Student: The target is bacterial 6-carboxy-5,6,7,8-tetrahydropterin synthase: MEIYKDFSFDSAHFLPHVPEGHKCKNMHGHTYRLRVFVKGERHPHLGWIMDFKELKDIINPLIDQLDHKLINDIKGLENPTAENITVWIWDNIKPLLSNLSKIELYETPTTGVIYNGE

The starting antibody Fv, with heavy (H:) and light (L:) chains each numbered sequentially, is: VH: EVQLLESGGGLVQPGGSLRLSCAASGFTFDDYAMSWVRQAPGKGLEWVSSINGYGYSTYYADSVKGRFTISRDNSKNTLYLQMNSLRAEDTAVYYCARGLYKFRYTHVGFGVWGQGTTVTVSS VL: QAVLTQPASLSASPGASASLTCTLRSGFSVSRYAIYWYQQKPGSPPQYLLRYYSDTSKQQGSGVPSRFSGSKDASANAGILLISGLQSEDEADYYCMIEENGVSVFGGGTKLTVL

Predicted structure:
């Protein structure tokens, strides 16, 4: 059984390695949506896999690092493609949340990255 | 100052029982997962058991499943390990350990360690 | 077969560097785990040193000198603890550990001798 929680953040970025004249080489912003999935069995007494409040408390500090920031200023995200941002988010959550099963990062309502650590 | 103090170790015969305690101070006890880690004489570290801050989610090493029970009393800031059907291979120093982070449900690492209490299982 | 394998001993000179390996068993990929490192001096409890998942996801224990660092060698399927500028007080036992779904597993430990 999987549970999930959605998060959002507003960030600017630019893609330094795209060809000259590509619009993404200039600084621009997105409203990102992040979905975080946790997989497990229901606790026999509590009936949940995990308290959603605790999931929120684990993830919110990472959201705060991204929200209203230029992502290129974050060490390790100097080339902040949606794929690279997704891997960075995973790498910073997984050590704190061993039953993390998947994340989805959307740059627009119709455009996103799905990642499960592989 | 964060402190963990183990007690209840001693000499016991094979098949016997013993209850270990760990008194915690200097932090909000129920905000953290707690663990027992043991070390046999001249040997390495072996994780034994963990319990979340709520006290309902428990985890055990295969070597102790069905014989050991971890519990906590958050009103007394105390962690327990009930050890039954003791064997010679259970002879070790038993360390109480606190998780790295202030997470009640999720166990992550071993950030603070006690001084240990010695359990000897011998005829 | 042990999940984590560490060499039993390693010797290095003061001022040199030591590279301590923690090799995961086949079926466990080092890329999927945070590698935790602990130091234990004789007669003392272990102490947390650091955690390494990736260059962008790592954490140093409180008061642990920056000459201690973590990394991974994907081709060897191993976590690495690097100790640079070795000092006599670095002589200790070093354990690696991984966690999965609330289960923790230690390596056998490496005794580091500083000669």
């Amino acid at each position: 059984m999987e549970i999930y929680k959605d998060f959002s953040f507003d960030s600017a970025h630019f893609l330094p390695h795209v060809p000259e004249g590509h619009k993404c080489k200039n600084m621009h912003g997105h409203t990102y949506r992040l979905r975080v999935f946790v997989k497990g069995e229901r606790h026999p007494h509590l009936g949940w896999i995990m308290d959603f409040k605790e999931l929120k408390d684990i993830i919110n500090p990472l959201i705060d690092q991204l929200d209203h920031k230029l992502i290129n200023d974050i060490k390790g995200l100097e080339n902040p493609t949606a794929e690279n941002i997704t891997v960075w988010i995973w790498d910073n959550i997984k050590p704190l949340l061993s039953n993390l099963s998947k994340i989805e990062l959307y740059e627009t309502p119709t455009t996103g990255v799905i990642y499960n650590g592989e | 100052e964060v402190q963990l103090l183990e007690s209840g170790g001693g000499l016991v015969q094979p098949g016997g029982s013993l209850r270990l305690s760990c008194a915690a101070s200097g932090f909000t006890f129920d905000d953290y997962a707690m663990s027992w880690v043991r070390q046999a004489p001249g040997k390495g570290l072996e994780w034994v058991s963990s319990i979340n801050g709520y006290g309902y989610s428990t985890y055990y090493a295969d070597s102790v499943k069905g014989r050991f029970t971890i519990s906590r009393d958050n009103s007394k800031n105390t962690l327990y390990l009930q050890m039954n059907s003791l064997r010679a291979e259970d002879t070790a120093v038993y360390y109480c350990a606190r998780g790295l982070y202030k997470f009640r449900y999720t166990h992550v690492g071993f950030g603070v360690w006690g001084q240990g209490t010695t359990v000897t299982v011998s005829s | 077969q042990a999940v984590l394998t560490q060499p039993a001993s390693l010797s290095a000179s003061p001022g040199a560097s030591a590279s301590l390996t923690c090799t995961l068993r086949s079926g466990f990929s080092v890329s999927r785990y945070a590698i935790y490192w602990y130091q234990q001096k004789p007669g003392s409890p272990p102490q947390y040193l650091l955690r390494y998942y990736s260059d962008t996801s790592k954490q140093q224990g409180s008061g642990v000198p920056s000459r201690f660092s973590g990394s991974k060698d994907a081709s060897a399927n191993a976590g690495i603890l690097l100790i640079s500028g070795l000092q006599s007080e670095d002589e200790a036992d070093y354990y690696c550990m991984i966690e999965e779904n609330g289960v923790s597993v230690f390596g056998g430990g490496t005794k580091l001798t500083v000669l």

Tutor: Every structure and outcome here is a computed prediction, unverified by measurement.

Student: Is H:Y101V/L:R51T expected to keep, gain or lose binding?

Tutor: It is likely to lose binding. H:Y101 in CDR-H3 rests against target L96, which the shorter valine hardly reaches. Framework residue L:R51 lies against target P95, while threonine makes no lasting contact. Either loss could matter, and the starting design remains the baseline.

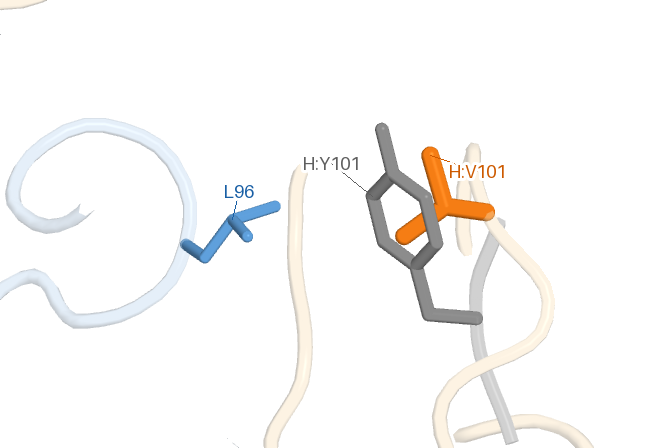
H:Y101V beside target L96, with the old side chain gray, the new one orange and the target's residues blue. Throughout, dashed lines are the polar contacts of just the one model drawn; the text goes by what most predictions agree on, which may be fewer bonds.

Student: Does H:Y105F/L:R51K/L:Y53L make a weaker binder?

Tutor: Yes, it is predicted to be far weaker. In the baseline, H:Y105 contacts target I49, M50 and E54, and L:R51 meets target P95. L:Y53 in CDR-L2 hydrogen-bonds to target W90 and lies against W90, D91, K94 and P95. Leucine lacks both its ring and its hydroxyl, a plausible cost, but the variant has no reliable pose to inspect.

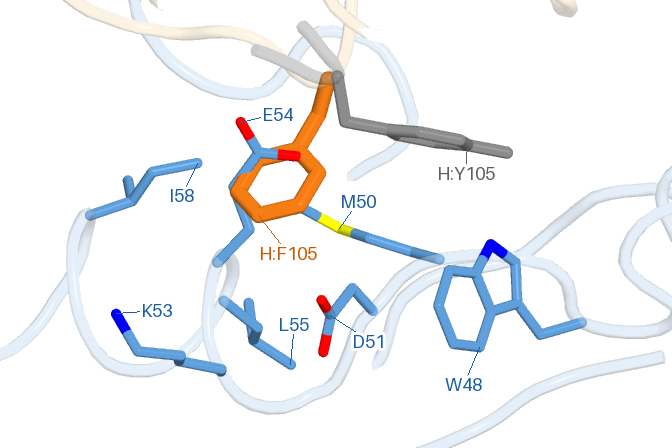
H:Y105F overlaid on the baseline pose, near target M50, E54 and I58.

Student: H:Y54R/L:R51Y/L:Y53D: good idea or bad for binding?

Tutor: Bad; predicted binding drops sharply, and the model cannot place the antibody with confidence. H:Y54 in CDR-H2 only grazes target D91's distant neighbour in sequence, D51, whereas both light-chain residues press on target P95. Aspartate at L:53 would remove a broad ring and put negative charge near target D91, which may contribute.

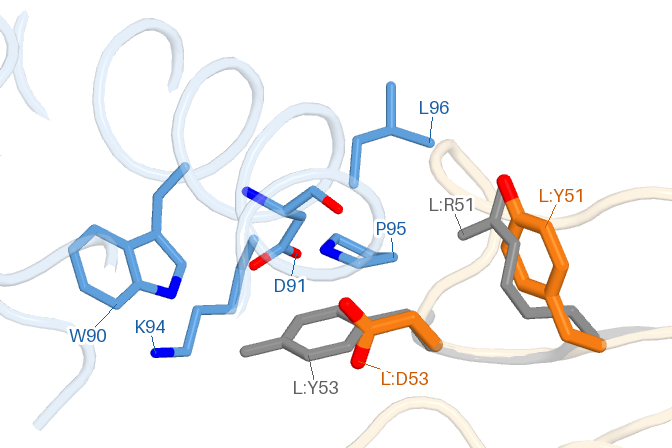
L:Y53D and L:R51Y overlaid on the baseline pose, near target W90, D91 and P95.

Student: Tell me whether H:G55D/L:R32E affects binding.

Tutor: It seems to: modelled binding weakens greatly, with no dependable pose. L:R32 in CDR-L1 forms a salt bridge with target E118 that glutamate cannot make. H:G55 has no stable contact, though glycine can permit loop shapes that aspartate resists. This step cannot separate the two replacements.

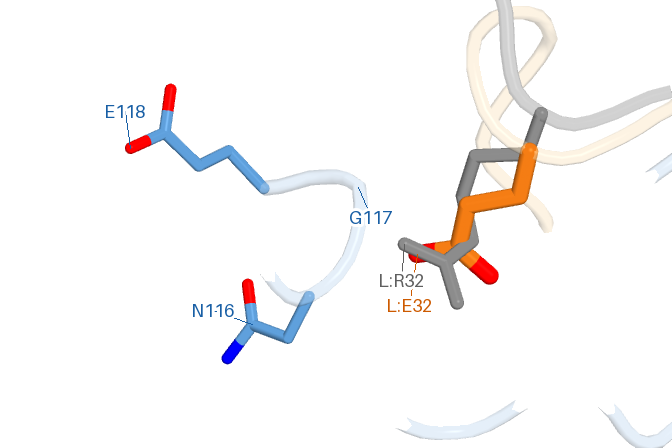
L:R32E near target N116, G117 and E118.

Student: Consider H:Y101V/H:T106M. Does it raise, lower or preserve binding?

Tutor: It raises predicted binding and becomes the baseline. H:T106 in CDR-H3 only brushes target L96, but the longer, flexible methionine lies along target L97, S98 and N99. H:V101 again scarcely reaches target L96. Elsewhere, H:Y105 gains contact with target I58, L:S29 meets target E118, and L:E100 forms a salt bridge with target K94.

Methionine's reach is a plausible cause, though it is not isolated. Since H:Y101V is tolerated here, suspicion for the first step shifts toward L:R51T.

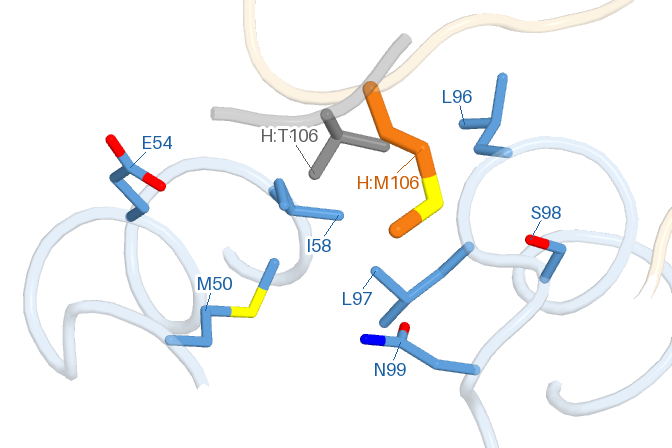
H:T106M near target L96, L97, S98 and N99.

Student: In the model, does H:F103P/L:S54M tighten or loosen the complex?

Tutor: It loosens the modelled complex severely, leaving its arrangement uncertain. In the baseline, H:F103 covers the hydrophobic target residues I58 and L96, and L:S54 hydrogen-bonds to target D91. Proline removes the aromatic ring and constrains CDR-H3, while methionine lacks serine's hydroxyl. Either could be costly.

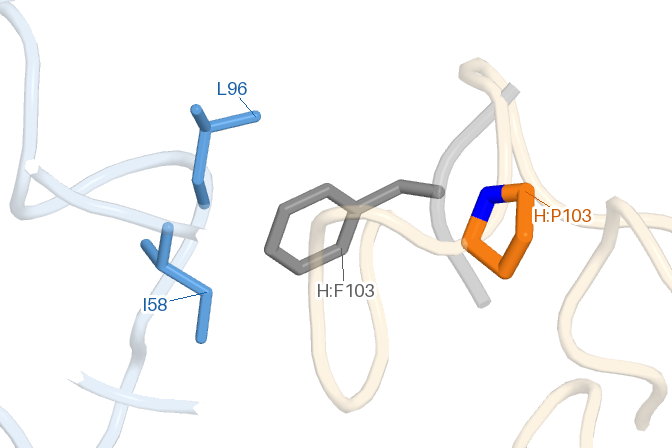
H:F103P overlaid on the baseline pose, beside target I58 and L96.

Student: Should H:V108M/L:T56H/L:N101V keep, gain or lose binding?

Tutor: It is likely to lose a great deal, and no trustworthy pose emerges. Beforehand, H:V108 sits against target L96, L:T56 skims the surface around target W88, and L:N101 in CDR-L3 bonds backbone to backbone with target S98 while touching N99. The two larger side chains may crowd the interface, and branched valine may disturb that backbone pairing.

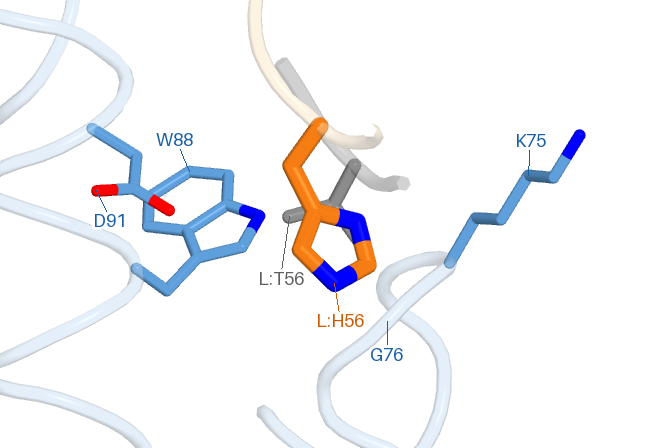
L:T56H near target K75, G76, W88 and D91.

Student: Does H:Y105H/L:E100R/L:N101D weaken the binder?

Tutor: Yes, it is predicted to be weaker. Histidine at H:105 keeps target I58, adds M50 and hydrogen-bonds to E54, where tyrosine simply packs. L:D101 keeps the backbone bond to target S98 and adds a salt bridge to K39. However, L:E100R trades a salt bridge with target K94 for a positive charge close to target K39, which may outweigh those gains.

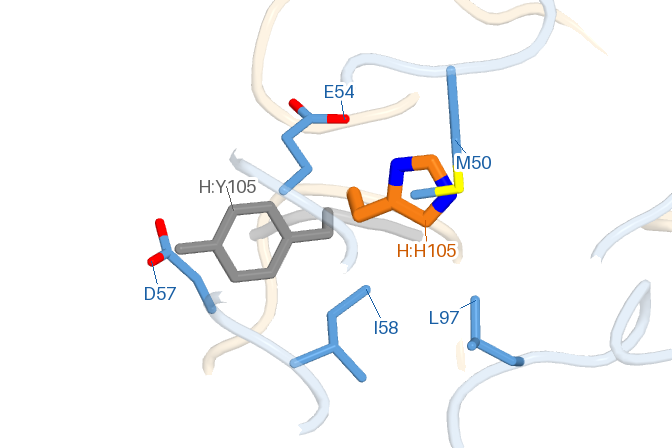
H:Y105H near target M50, E54 and I58.

Student: Is H:S57N/H:H107N/L:S29K a good idea or a bad one?

Tutor: Good; predicted affinity rises, and this becomes the baseline. H:N57 just reaches target H43, where serine has no steady contact. H:107 has none before or after, and L:S29K gives up contact with target E118. Meanwhile, H:F103 exchanges target L96 for E54 and L97, H:Y105 exchanges target I58 for M50, and H:M106 leaves target L97. These mixed shifts do not clearly explain the gain.

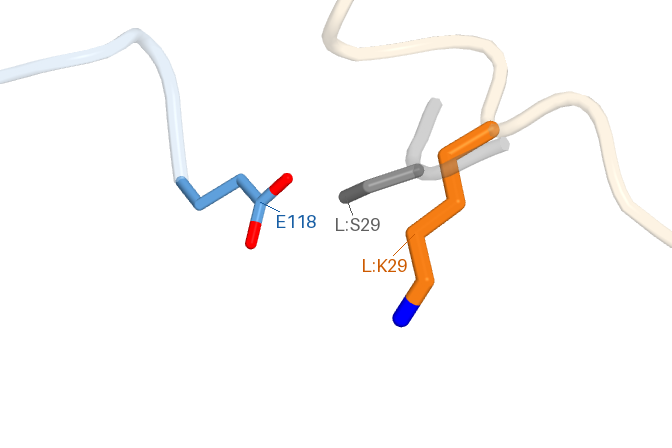
L:S29K beside target E118.

Student: Tell me whether L:R32E/L:T56S/L:S104H changes binding.

Tutor: It seems to: computed binding improves, and all three replacements join the baseline. L:T56 leans on target W88, whereas the smaller serine makes a backbone hydrogen bond with target N92. L:R32E loses the salt bridge to target E118 and only grazes K94, and L:104 makes no lasting contact either way. H:M106 regains target L97, and L:E99 gains a hydrogen bond to target S98.

The new bonds may account for the gain. The salt bridge looks dispensable here, so the earlier loss with H:G55D/L:R32E may reflect H:G55D or the different background.

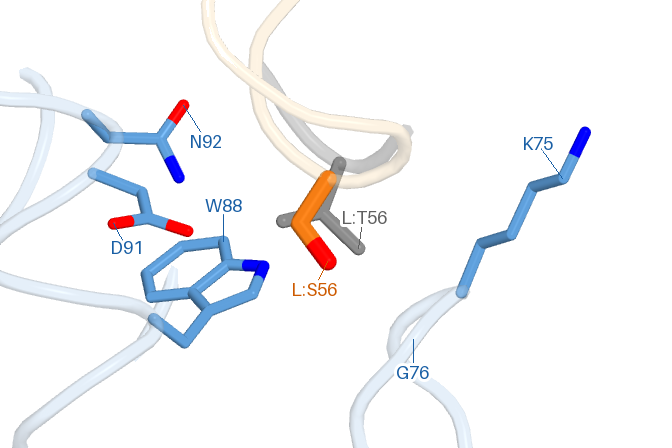
L:T56S near target W88, D91 and N92.

Student: Consider L:Y53D/L:S57P. Is binding raised, lowered or preserved?

Tutor: It is predicted to fall steeply, with no settled pose. Aspartate cannot reproduce the spread of L:Y53 over target W90, D91, K94 and P95. L:S57 hydrogen-bonds to the backbone of target D91 and touches N92, and proline has no hydrogen-bond donor to offer. Both replacements probably undermine CDR-L2's hold on this helical patch.

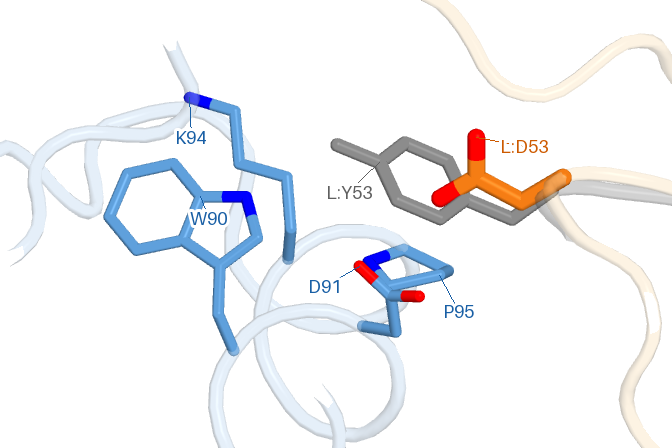
L:Y53D overlaid on the baseline pose, near target W90, D91, K94 and P95.

Student: Does H:F103Y/L:Y53R tighten or loosen the modelled complex?

Tutor: It loosens it greatly, and the model finds no convincing placement. H:F103 now contacts target E54, I58 and L97, where an added hydroxyl might fit poorly. Arginine at L:53 replaces the tyrosine that bonds to target W90. Leucine, aspartate and arginine there all accompany large losses, suggesting that tyrosine matters, though it is never replaced alone.

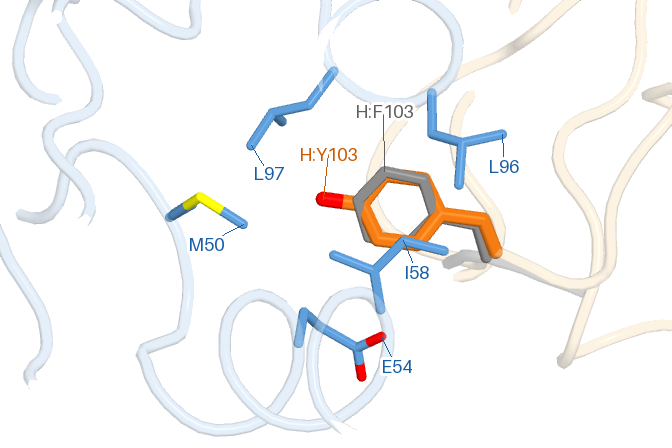
H:F103Y overlaid on the baseline pose, near target E54, I58 and L97.

Student: Is L:S57F/L:E100N expected to keep, gain or lose binding?

Tutor: It is likely to lose heavily. Phenylalanine still touches target D91 and N92 and adds P95, but serine's hydrogen bond to the target backbone disappears. L:100 only brushes target S98 with either side chain. H:F103 and H:R104 both lose target E54, and H:F103 also loses target L97, so the added bulk may shift the antibody's seating.

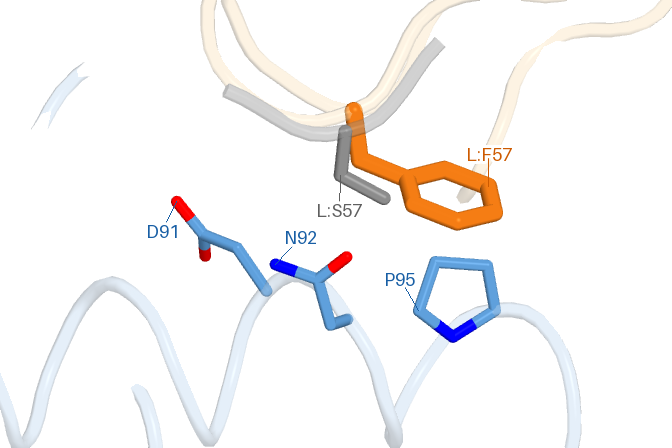
L:S57F near target D91, N92 and P95.

Student: Does H:Y56D/H:F103L make it a weaker binder?

Tutor: Yes, weaker in the prediction. Aspartate at H:56 retains tyrosine's backbone hydrogen bond with target H43 and its contact with L46. Leucine at H:103 keeps target I58 but loses E54 and L97. H:V101 gains target L96, while H:R104 loses target E54 and H:M106 loses target L97. Leucine may simply cover too little of this patch.

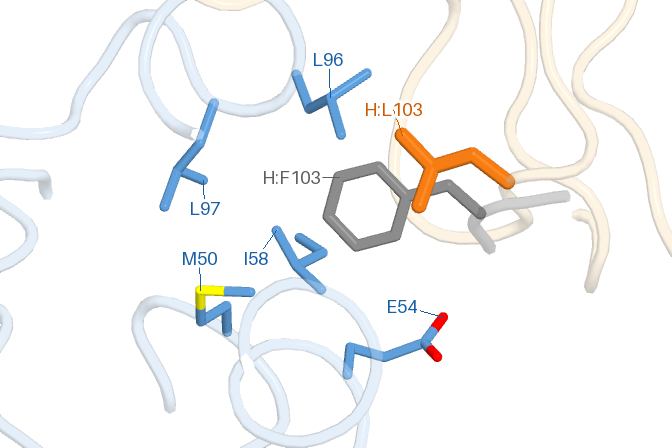
H:F103L near target E54, I58 and L97.

Student: H:Y54I/L:S57T/L:N101D: good or bad for binding?

Tutor: Bad; expected binding drops sharply, and the pose is unresolved. In this baseline, H:Y54 hydrogen-bonds to target E54, which isoleucine's side chain cannot do. Threonine keeps the hydroxyl of L:S57 but adds a methyl near target D91 and N92. L:N101 has a backbone bond to target S98 that aspartate preserves in an earlier step, making the other replacements likelier causes.

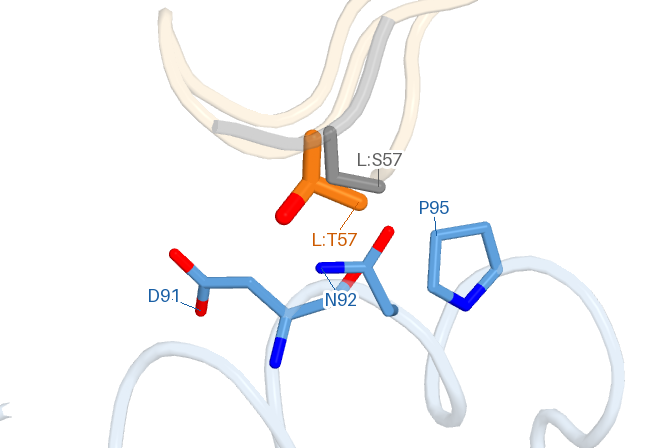
L:S57T overlaid on the baseline pose, near target D91, N92 and P95.

Student: Tell me whether H:Y56H/H:R104G/L:R51Y affects binding.

Tutor: It seems to: predicted binding weakens greatly. Histidine at H:56 keeps target L46 but loses the backbone bond with H43. Glycine removes the contact of H:R104 with target E54, while L:Y51 still meets target P95. H:Y54 also loses its bond to target E54, and H:F103 leaves target E54 and I58, perhaps because glycine makes CDR-H3 more flexible.

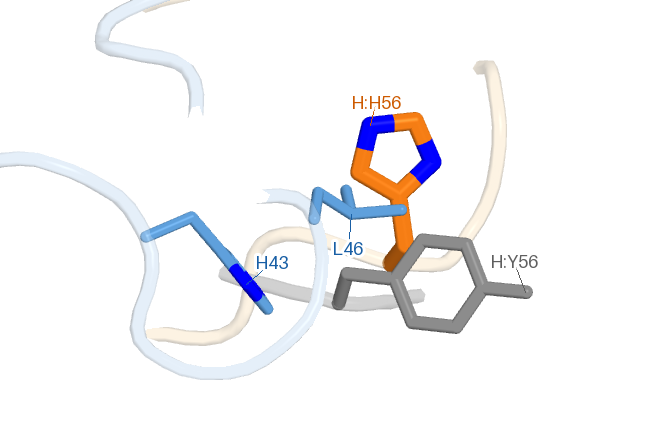
H:Y56H beside target H43 and L46.

Student: Consider H:F103Y/H:Y105K/L:S54I. Does it raise, lower or preserve binding?

Tutor: It lowers predicted binding by a wide margin, leaving no reliable pose. In the baseline, H:Y105 lies against target M50, E54 and L97 and hydrogen-bonds to N99, so lysine would bring charge to a partly hydrophobic patch. H:F103Y adds a hydroxyl near target I58, and L:S54I removes the one that bonds to target D91. Any of these could contribute.

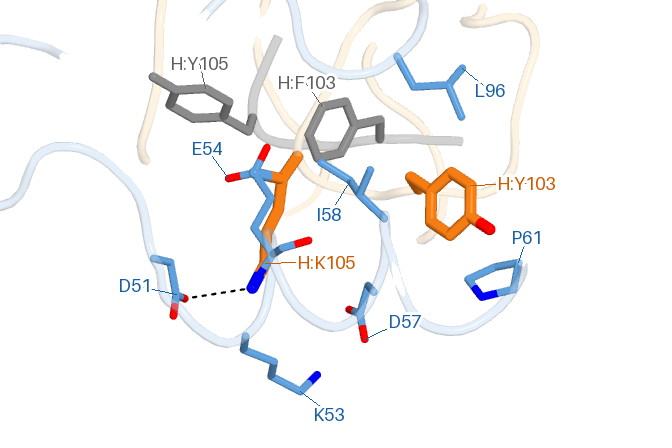
H:F103Y and H:Y105K near target E54, D57, I58 and L96.

Student: Which design comes out best overall?

Tutor: The baseline carrying H:S57N/H:Y101V/H:T106M/H:H107N and L:S29K/L:R32E/L:T56S/L:S104H, which is predicted to bind far better than the start: VH: EVQLLESGGGLVQPGGSLRLSCAASGFTFDDYAMSWVRQAPGKGLEWVSSINGYGYNTYYADSVKGRFTISRDNSKNTLYLQMNSLRAEDTAVYYCARGLVKFRYMNVGFGVWGQGTTVTVSS VL: QAVLTQPASLSASPGASASLTCTLRSGFKVSEYAIYWYQQKPGSPPQYLLRYYSDSSKQQGSGVPSRFSGSKDASANAGILLISGLQSEDEADYYCMIEENGVHVFGGGTKLTVL

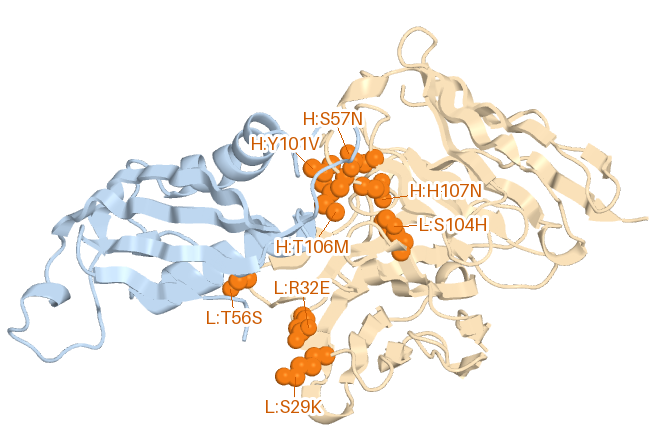
The whole final complex, with the target pale blue, the binder pale orange and side chains that differ from the start as orange spheres.

Student: What does this target want from a binder?

Tutor: The predictions favor two main contact areas, although replacements always come in groups, so individual preferences are inferred. On the target's helical stretch from W90 to P95, they favor tyrosine at L:53 for broad packing and a hydrogen bond. Small serines at L:54, L:56 and L:57 bond with target D91 and N92, while L:A34, L:Y36 and L:R51 surround target P95.

Across target M50, E54, I58, L96 and L97, they favor aromatic and hydrophobic CDR-H3 side chains: H:F103, H:Y105, H:M106 and H:V108. H:Y54 and H:R104 add contacts with target E54. At the edges, H:Y56 bonds with target H43, and L:E99 and L:N101 with target S98.

They disfavor removing those aromatic rings, enlarging L:S54 or L:S57, putting proline or glycine at contacting loop positions, and placing positive charge near target K39. The salt bridge to target E118 appears expendable, and a new contact is no sure gain when established ones are lost with it.